# Side-chain swaps in a minibinder against Erythrobacter glutathione peroxidase

Target, glutathione peroxidase from Erythrobacter (possibly a single domain): MSDEKSNDVPPDHLSVNPRSPAFDAEVLQRGVGIRFKDRVRTDIEEYSISEGWVRVQAGKTVDRKGQPLTIKLTGPVEAWYEDLGDNPPVAKKE

Starting minibinder, 87 residues: GKSREELKREILERIYNTRALIGGGGMFSPGYVRMELYDIREYFRELYGVDAYEDILNRLRRIIRSEELSREEVREILDEVERIVRQ

Folding the sequences together gives this model.
């Protein structure tokens, strides 16, 4: 049985920063689509669906640890796996 | 310092992570890709020195410093580094 398809959504919290506890290479490899404030985005570096925010890069500047500087934007976040074809299950805050 | 086996393991782990970062989709950061490539280059240089694979070290530096990051070039250099590390 394929019950996993209806629950096959990205995690609540995900980051592209390999040093973050929210980094997950196997999740990222599938491709993760993001909708933020009803617009599809391709520049998201981190998100939390339950807390309602994303982080995007602020230019090419890095912080003291050599990591890209980001800014946090608050709003509704939805996420889905891009390897599931049309109409994938969507993770969103209920 | 790290043993030779530890260095190889670190390089392979960073390659795995970097492939995930260049896989595509709505989540992408050239900055973190460059950061991972920098670590790979430093471990590779520590493992093999500066002379044996100078062309690999130079290719990594060029990609890291490029204004626009090419996913294809990154994929190609990761494949080559992995081949060398696994022989």
């Amino acid at each position: 049985m394929s019950d996993e398809k209806s629950n096959d959504v990205p995690p609540d919290h995900l980051s592209v920063n390999p040093r973050s506890p929210a980094f997950d290479a196997e999740v990222l490899q599938r491709g993760v689509g993001i909708r933020f404030k009803d617009r599809v985005r391709t520049d998201i570096e981190e998100y939390s669906i339950s807390e309602g925010w994303v982080r995007v890069q602020a230019g090419k500047t890095v912080d003291r640890k050599g990591q890209p500087l980001t800014i946090k934007l608050t709003g509704p976040v939805e996420a889905w796996y891009e390897d599931l074809g049309d109409n994938p299950p969507v993770a969103k805050k209920e | 310092g790290k043993s030779r086996e530890e260095l190889k393991r670190e390089i392979l782990e960073r390659i795995y992570n970097t492939r995930a970062l260049i896989g595509g989709g709505g989540m992408f950061s050239p900055g973190y890709v460059r950061m991972e490539l920098y670590d790979i280059r430093e471990y590779f240089r520590e493992l093999y020195g500066v002379d044996a694979y100078e062309d690999i070290l130079n290719r990594l530096r060029r990609i890291i410093r490029s204004e626009e990051l090419s996913r294809e070039e990154v994929r190609e250099i990761l494949d080559e580094v992995e081949r060398i590390v696994r022989q």

The site on the target includes a hydrophobic patch (L14, V16, L28, V32, I34, Y47), a helix bearing A25 and Q29, and loops around P18 and P68. The binder meets it with helix 1, helix 2 and the loop between them. All structures and binding outcomes here come from computation, not from experiment.

Each candidate is compared with the reference, the best design so far, which is initially the starting sequence.

## The two helices and their connecting loop

Y32D replaces a helix 2 tyrosine that rests against target V16, N17, P18 and P68 and hydrogen-bonds to N17. Against the reference, predicted binding strongly favors the reference. The candidate has no reliable modelled placement. A short, charged side chain probably cannot cover the prolines as a ring does.

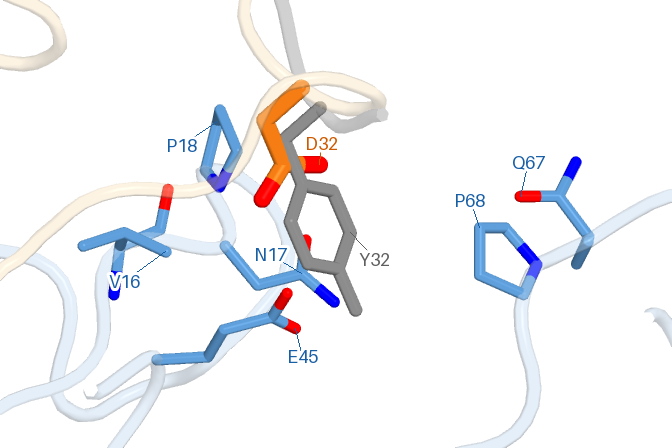
Y32D near target V16, N17, P18 and P68, with the old side chain gray, the new one orange and target residues blue. Throughout, dashed lines are the polar contacts of just the one model drawn; the text counts only contacts that most of the models share.

A20E changes a helix 1 alanine lying against target A25 and Q29. Taken alone, this swap is predicted to bind far less tightly than the reference. No dependable pose emerges; glutamate may be too large for the space between the binder and target helices.

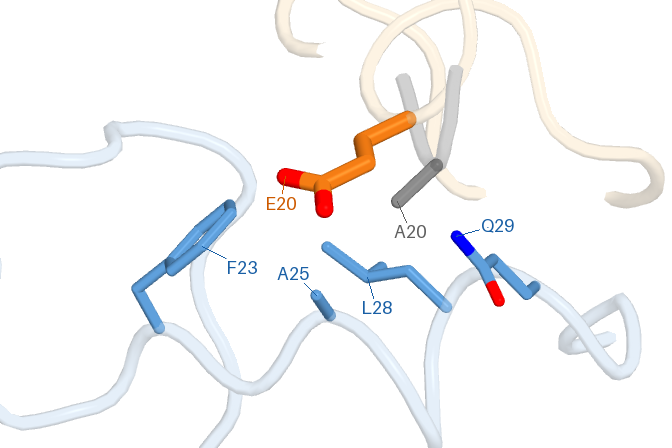
A20E beside target F23, A25, L28 and Q29.

M27V alters the loop methionine that reaches target L14, S15, V16, L28, V32, I34 and Y47. With valine in place, predicted engagement is far worse, and the binder's position becomes uncertain. A short, branched side chain likely leaves much of the patch unfilled.

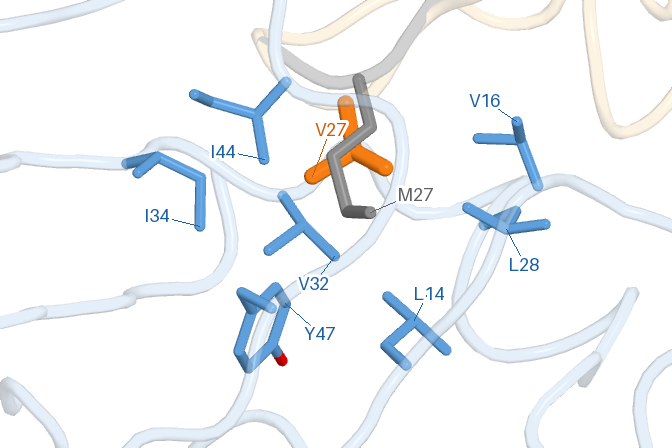
M27V among target L14, V16, L28, V32, I34 and Y47.

L21W enlarges a helix 1 leucine touching target V16 and F23. On this binder, the swap is expected to loosen binding. Tryptophan contacts target V16 and P18 and hydrogen-bonds to the V16 backbone, but leaves F23. Backbone hydrogen bonds appear elsewhere, while binder N17 and E36 lose packing and binder D39 loses its salt bridge to target R19. The bulk seems to shift the interface.

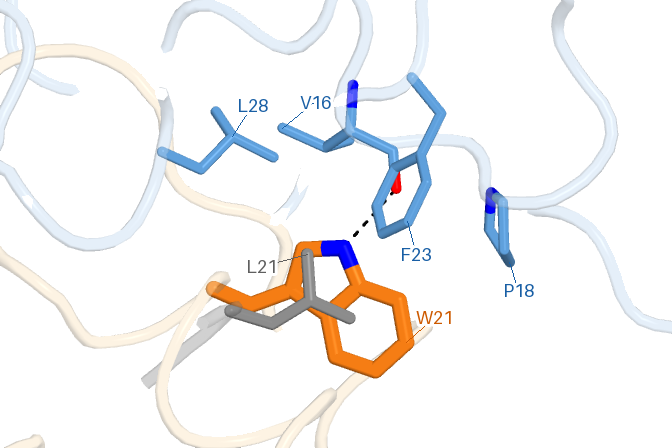
L21W near target V16, P18 and F23.

Y32W puts a larger ring where tyrosine meets target V16, N17, P18 and P68. Versus the reference, a large predicted advantage goes to the candidate, which becomes the reference. Tryptophan gives up the hydrogen bond to target N17 and contact with V16, but adds R19 and Q67. Given the aspartate result, broad aromatic coverage probably matters more here than polarity.

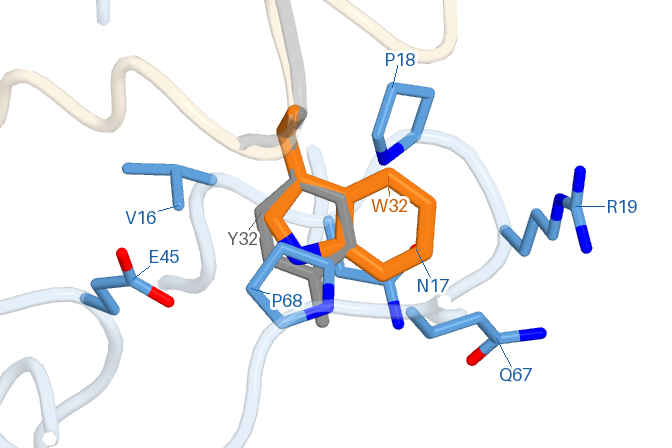
Y32W with target N17, P18, R19, Q67 and P68.

A20L places a larger nonpolar group where alanine touches target A25 and Q29. By itself, the swap is predicted to weaken binding greatly. Leucine keeps the same partners, but binder N17 and L21 both lose target F23. Since glutamate also fares badly, size is the likely problem.

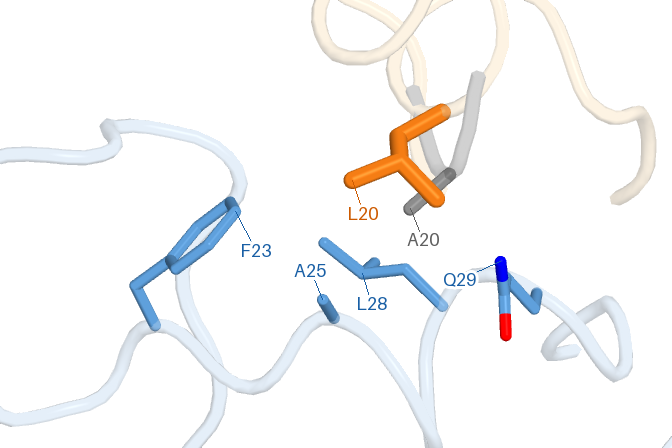
A20L beside target F23, A25 and Q29.

M35S shortens a helix 2 methionine resting on target G66 and Q67. With serine in place, modelled engagement is worse than in the reference. Serine only grazes target R19 and Q67, suggesting that it lacks the reach to cover this loop.

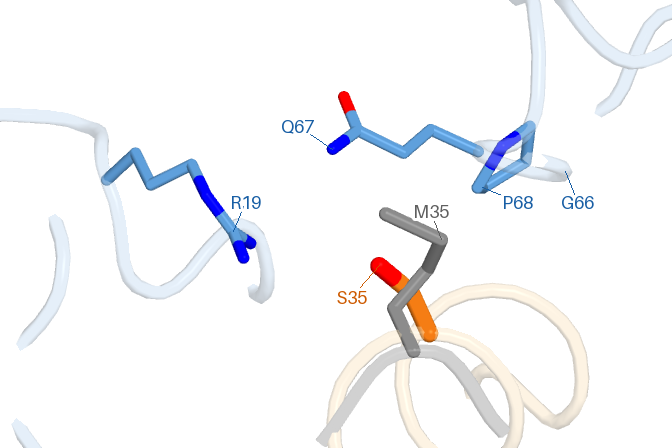
M35S near target R19, G66, Q67 and P68.

## The end of helix 1 and the face of helix 2

G23R adds a side chain where helix 1 has no steady target contact. For this swap, the prediction is tighter binding, and R23 joins W32 in the reference. Arginine hydrogen-bonds to the backbone of target Q29 and R30 and lies against Q29 and G31. Binder Y16 also gains a hydrogen bond to target E26. These additions plausibly outweigh losses such as binder L21's contact with target F23.

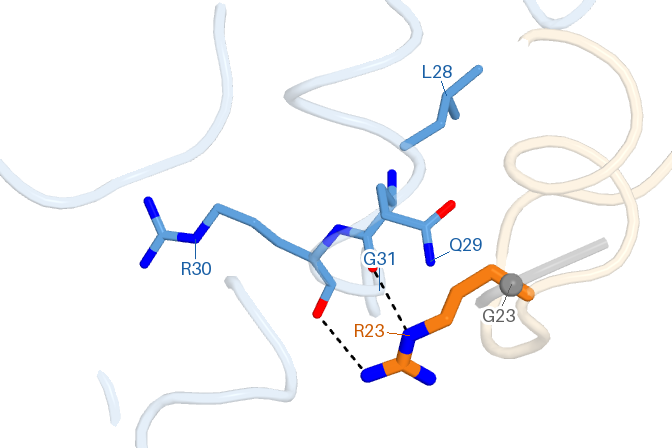
G23R beside target L28, Q29, R30 and G31.

M35G removes a side chain that now only brushes target G66, Q67 and P68. Between candidate and reference, computed binding favors the reference. Glycine scarcely reaches target R64, and binder W32 loses target R19. Methionine's faint contacts explain little; it may instead support W32 or the helix, which both glycine and serine would stabilize less well.

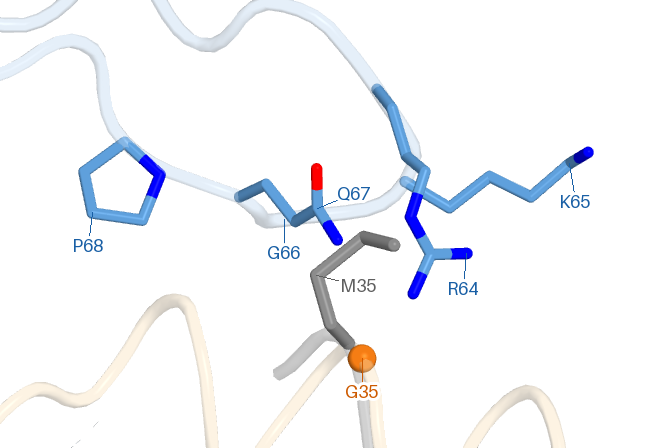
M35G facing the target loop from R64 to P68.

## The connecting loop and its neighbors on helix 1

M27F puts a ring in place of the methionine that fills the hydrophobic patch and now also touches target I44. On its own, the swap is expected to bind less tightly than the reference. Phenylalanine keeps most partners, trading target S15 for E45, while binder S29 loses target V16. With valine also disfavored, the patch seems to suit a long, flexible chain.

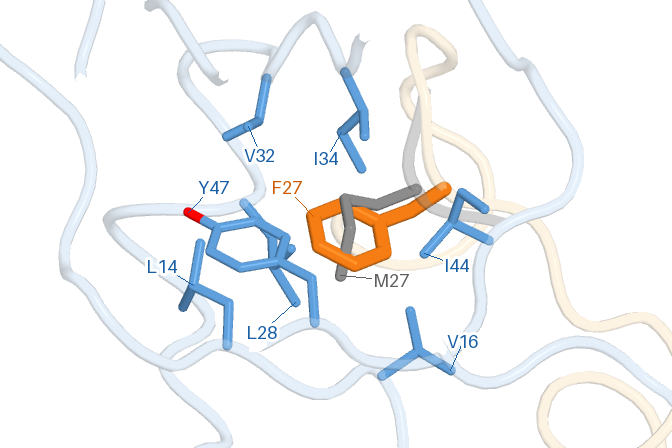
M27F among target L14, V16, L28, V32, I34, I44 and Y47.

R23S trims the arginine that hydrogen-bonds to the backbone of target Q29 and R30. With serine there, the target is predicted to be engaged less well. Contact with target Q29 remains, but those hydrogen bonds disappear, as does the one from binder Y16 to target E26. Serine is probably too short to maintain them.

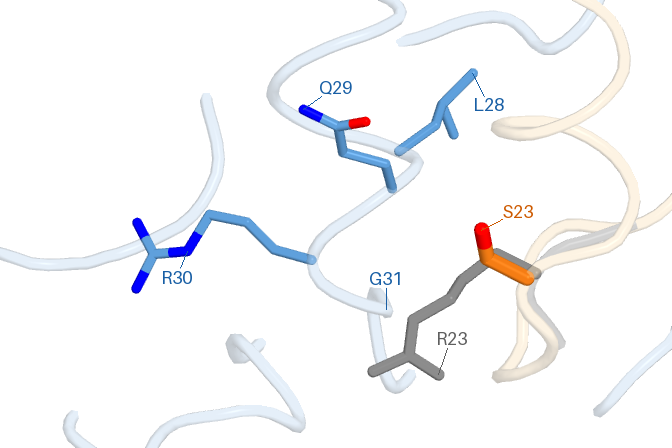
R23S beside target Q29, R30 and G31.

F28H changes a loop residue whose backbone hydrogen-bonds to that of target I44. As for binding, the candidate is computed to be about level with the reference, so F28 stays. Histidine keeps the same bond, which likely depends little on which ring is attached.

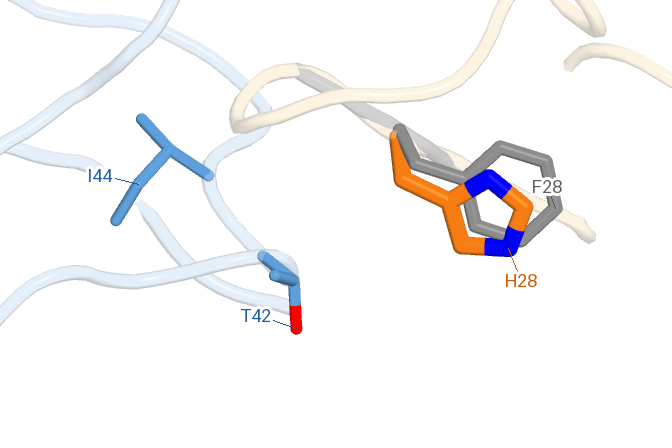
F28H near target T42 and I44.

S29E replaces a loop serine that touches target V16 and hydrogen-bonds to target E45. Head to head, the reference holds a large predicted advantage. Glutamate contacts target E45, Q57 and P68, but the hydrogen bond is gone and negative charges now sit close together. Repulsion is the likely cost.

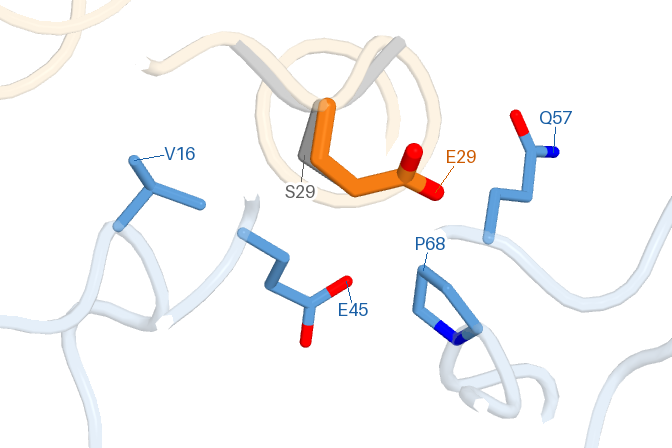
S29E with target V16, E45, Q57 and P68.

G24A adds a methyl group to a helix 1 glycine that skims target G31, V32 and E82. Taken alone, the swap is predicted to tighten binding, and it enters the reference. Alanine rests on target L28 and pairs its backbone with target V32. Binder R23 loses its bond to target R30 and pairs its backbone with target G31, while binder G26 trades a bond with target I44 for one with E82. Alanine may steady this segment against the target backbone.

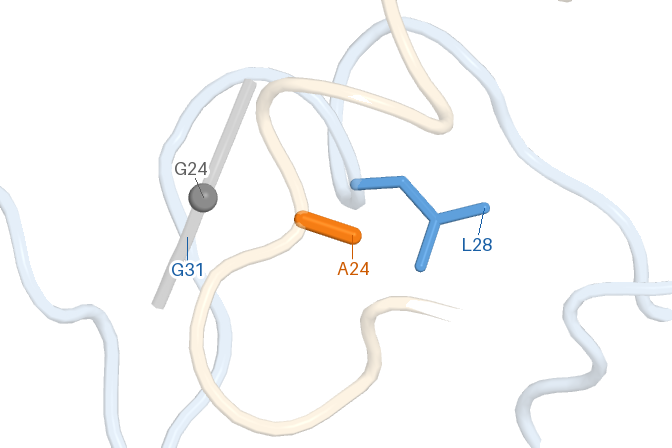
G24A near target L28 and G31, with the old binder laid onto the new pose.

R23H replaces an arginine that now touches target Q29 and bonds through its backbone to target G31. With histidine in place, modelled engagement is about as good as before, and R23 is retained. Histidine makes the same contacts. With A24 present, arginine's long reach appears dispensable.

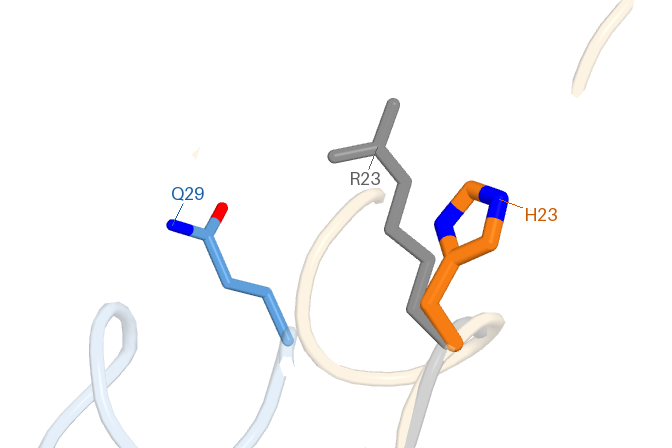
R23H beside target Q29.

A20L is tried on the updated reference, where alanine still meets target A25 and Q29. For this binder, the prediction is much looser binding. Leucine keeps those contacts and binder G26 gains backbone bonds, but binder Y16 loses target A25 and E26, and binder N17 loses target F23. Again, the extra bulk probably pushes part of helix 1 away.

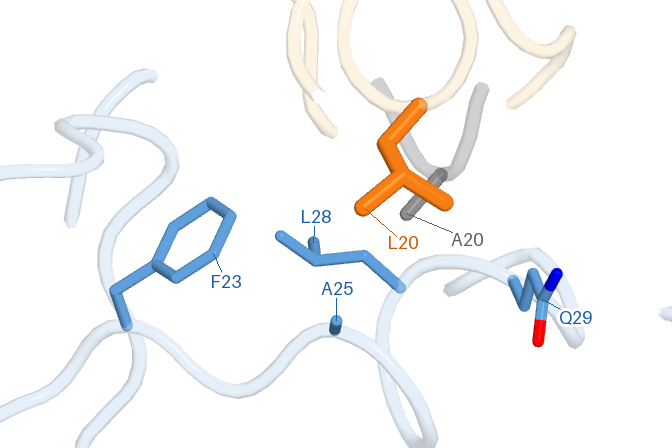
A20L with target F23, A25, L28 and Q29.

## The whole interface

The best design carries Y32W, G23R and G24A. It has a confidently modelled interface and is predicted to bind far better than the start.

Its sequence: GKSREELKREILERIYNTRALIRAGGMFSPGWVRMELYDIREYFRELYGVDAYEDILNRLRRIIRSEELSREEVREILDEVERIVRQ

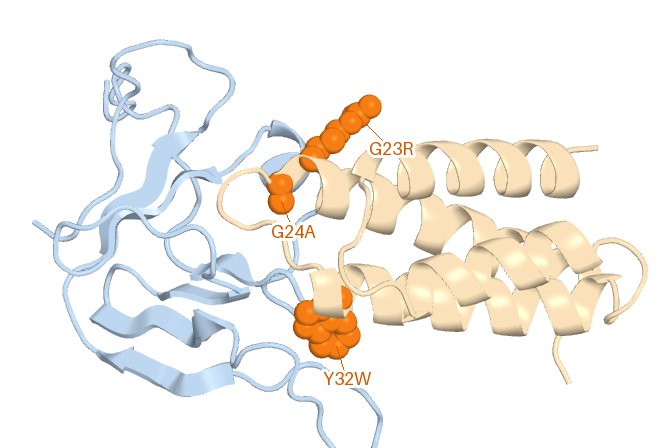
The final complex, with the target pale blue, the binder pale orange and side chains that differ from the start as orange spheres.

The predictions favor a binder anchored by flexible M27 in the target's hydrophobic patch and by a broad aromatic, W32, across target P18 and P68. On binder helix 1, they favor small alanines at 20 and 24 and leucine over tryptophan at 21. Arginine suits binder position 23, where histidine does about as well once A24 is present. They also favor a small hydrogen-bonding residue at binder position 29, facing target E45, and methionine at binder position 35. Binder position 28 makes contact through its backbone and tolerates histidine.

The swaps they disfavor on the binder are added bulk at 20 or 21, a short branched chain or rigid ring at 27, an acid at 29 or 32, and a very small residue at 35.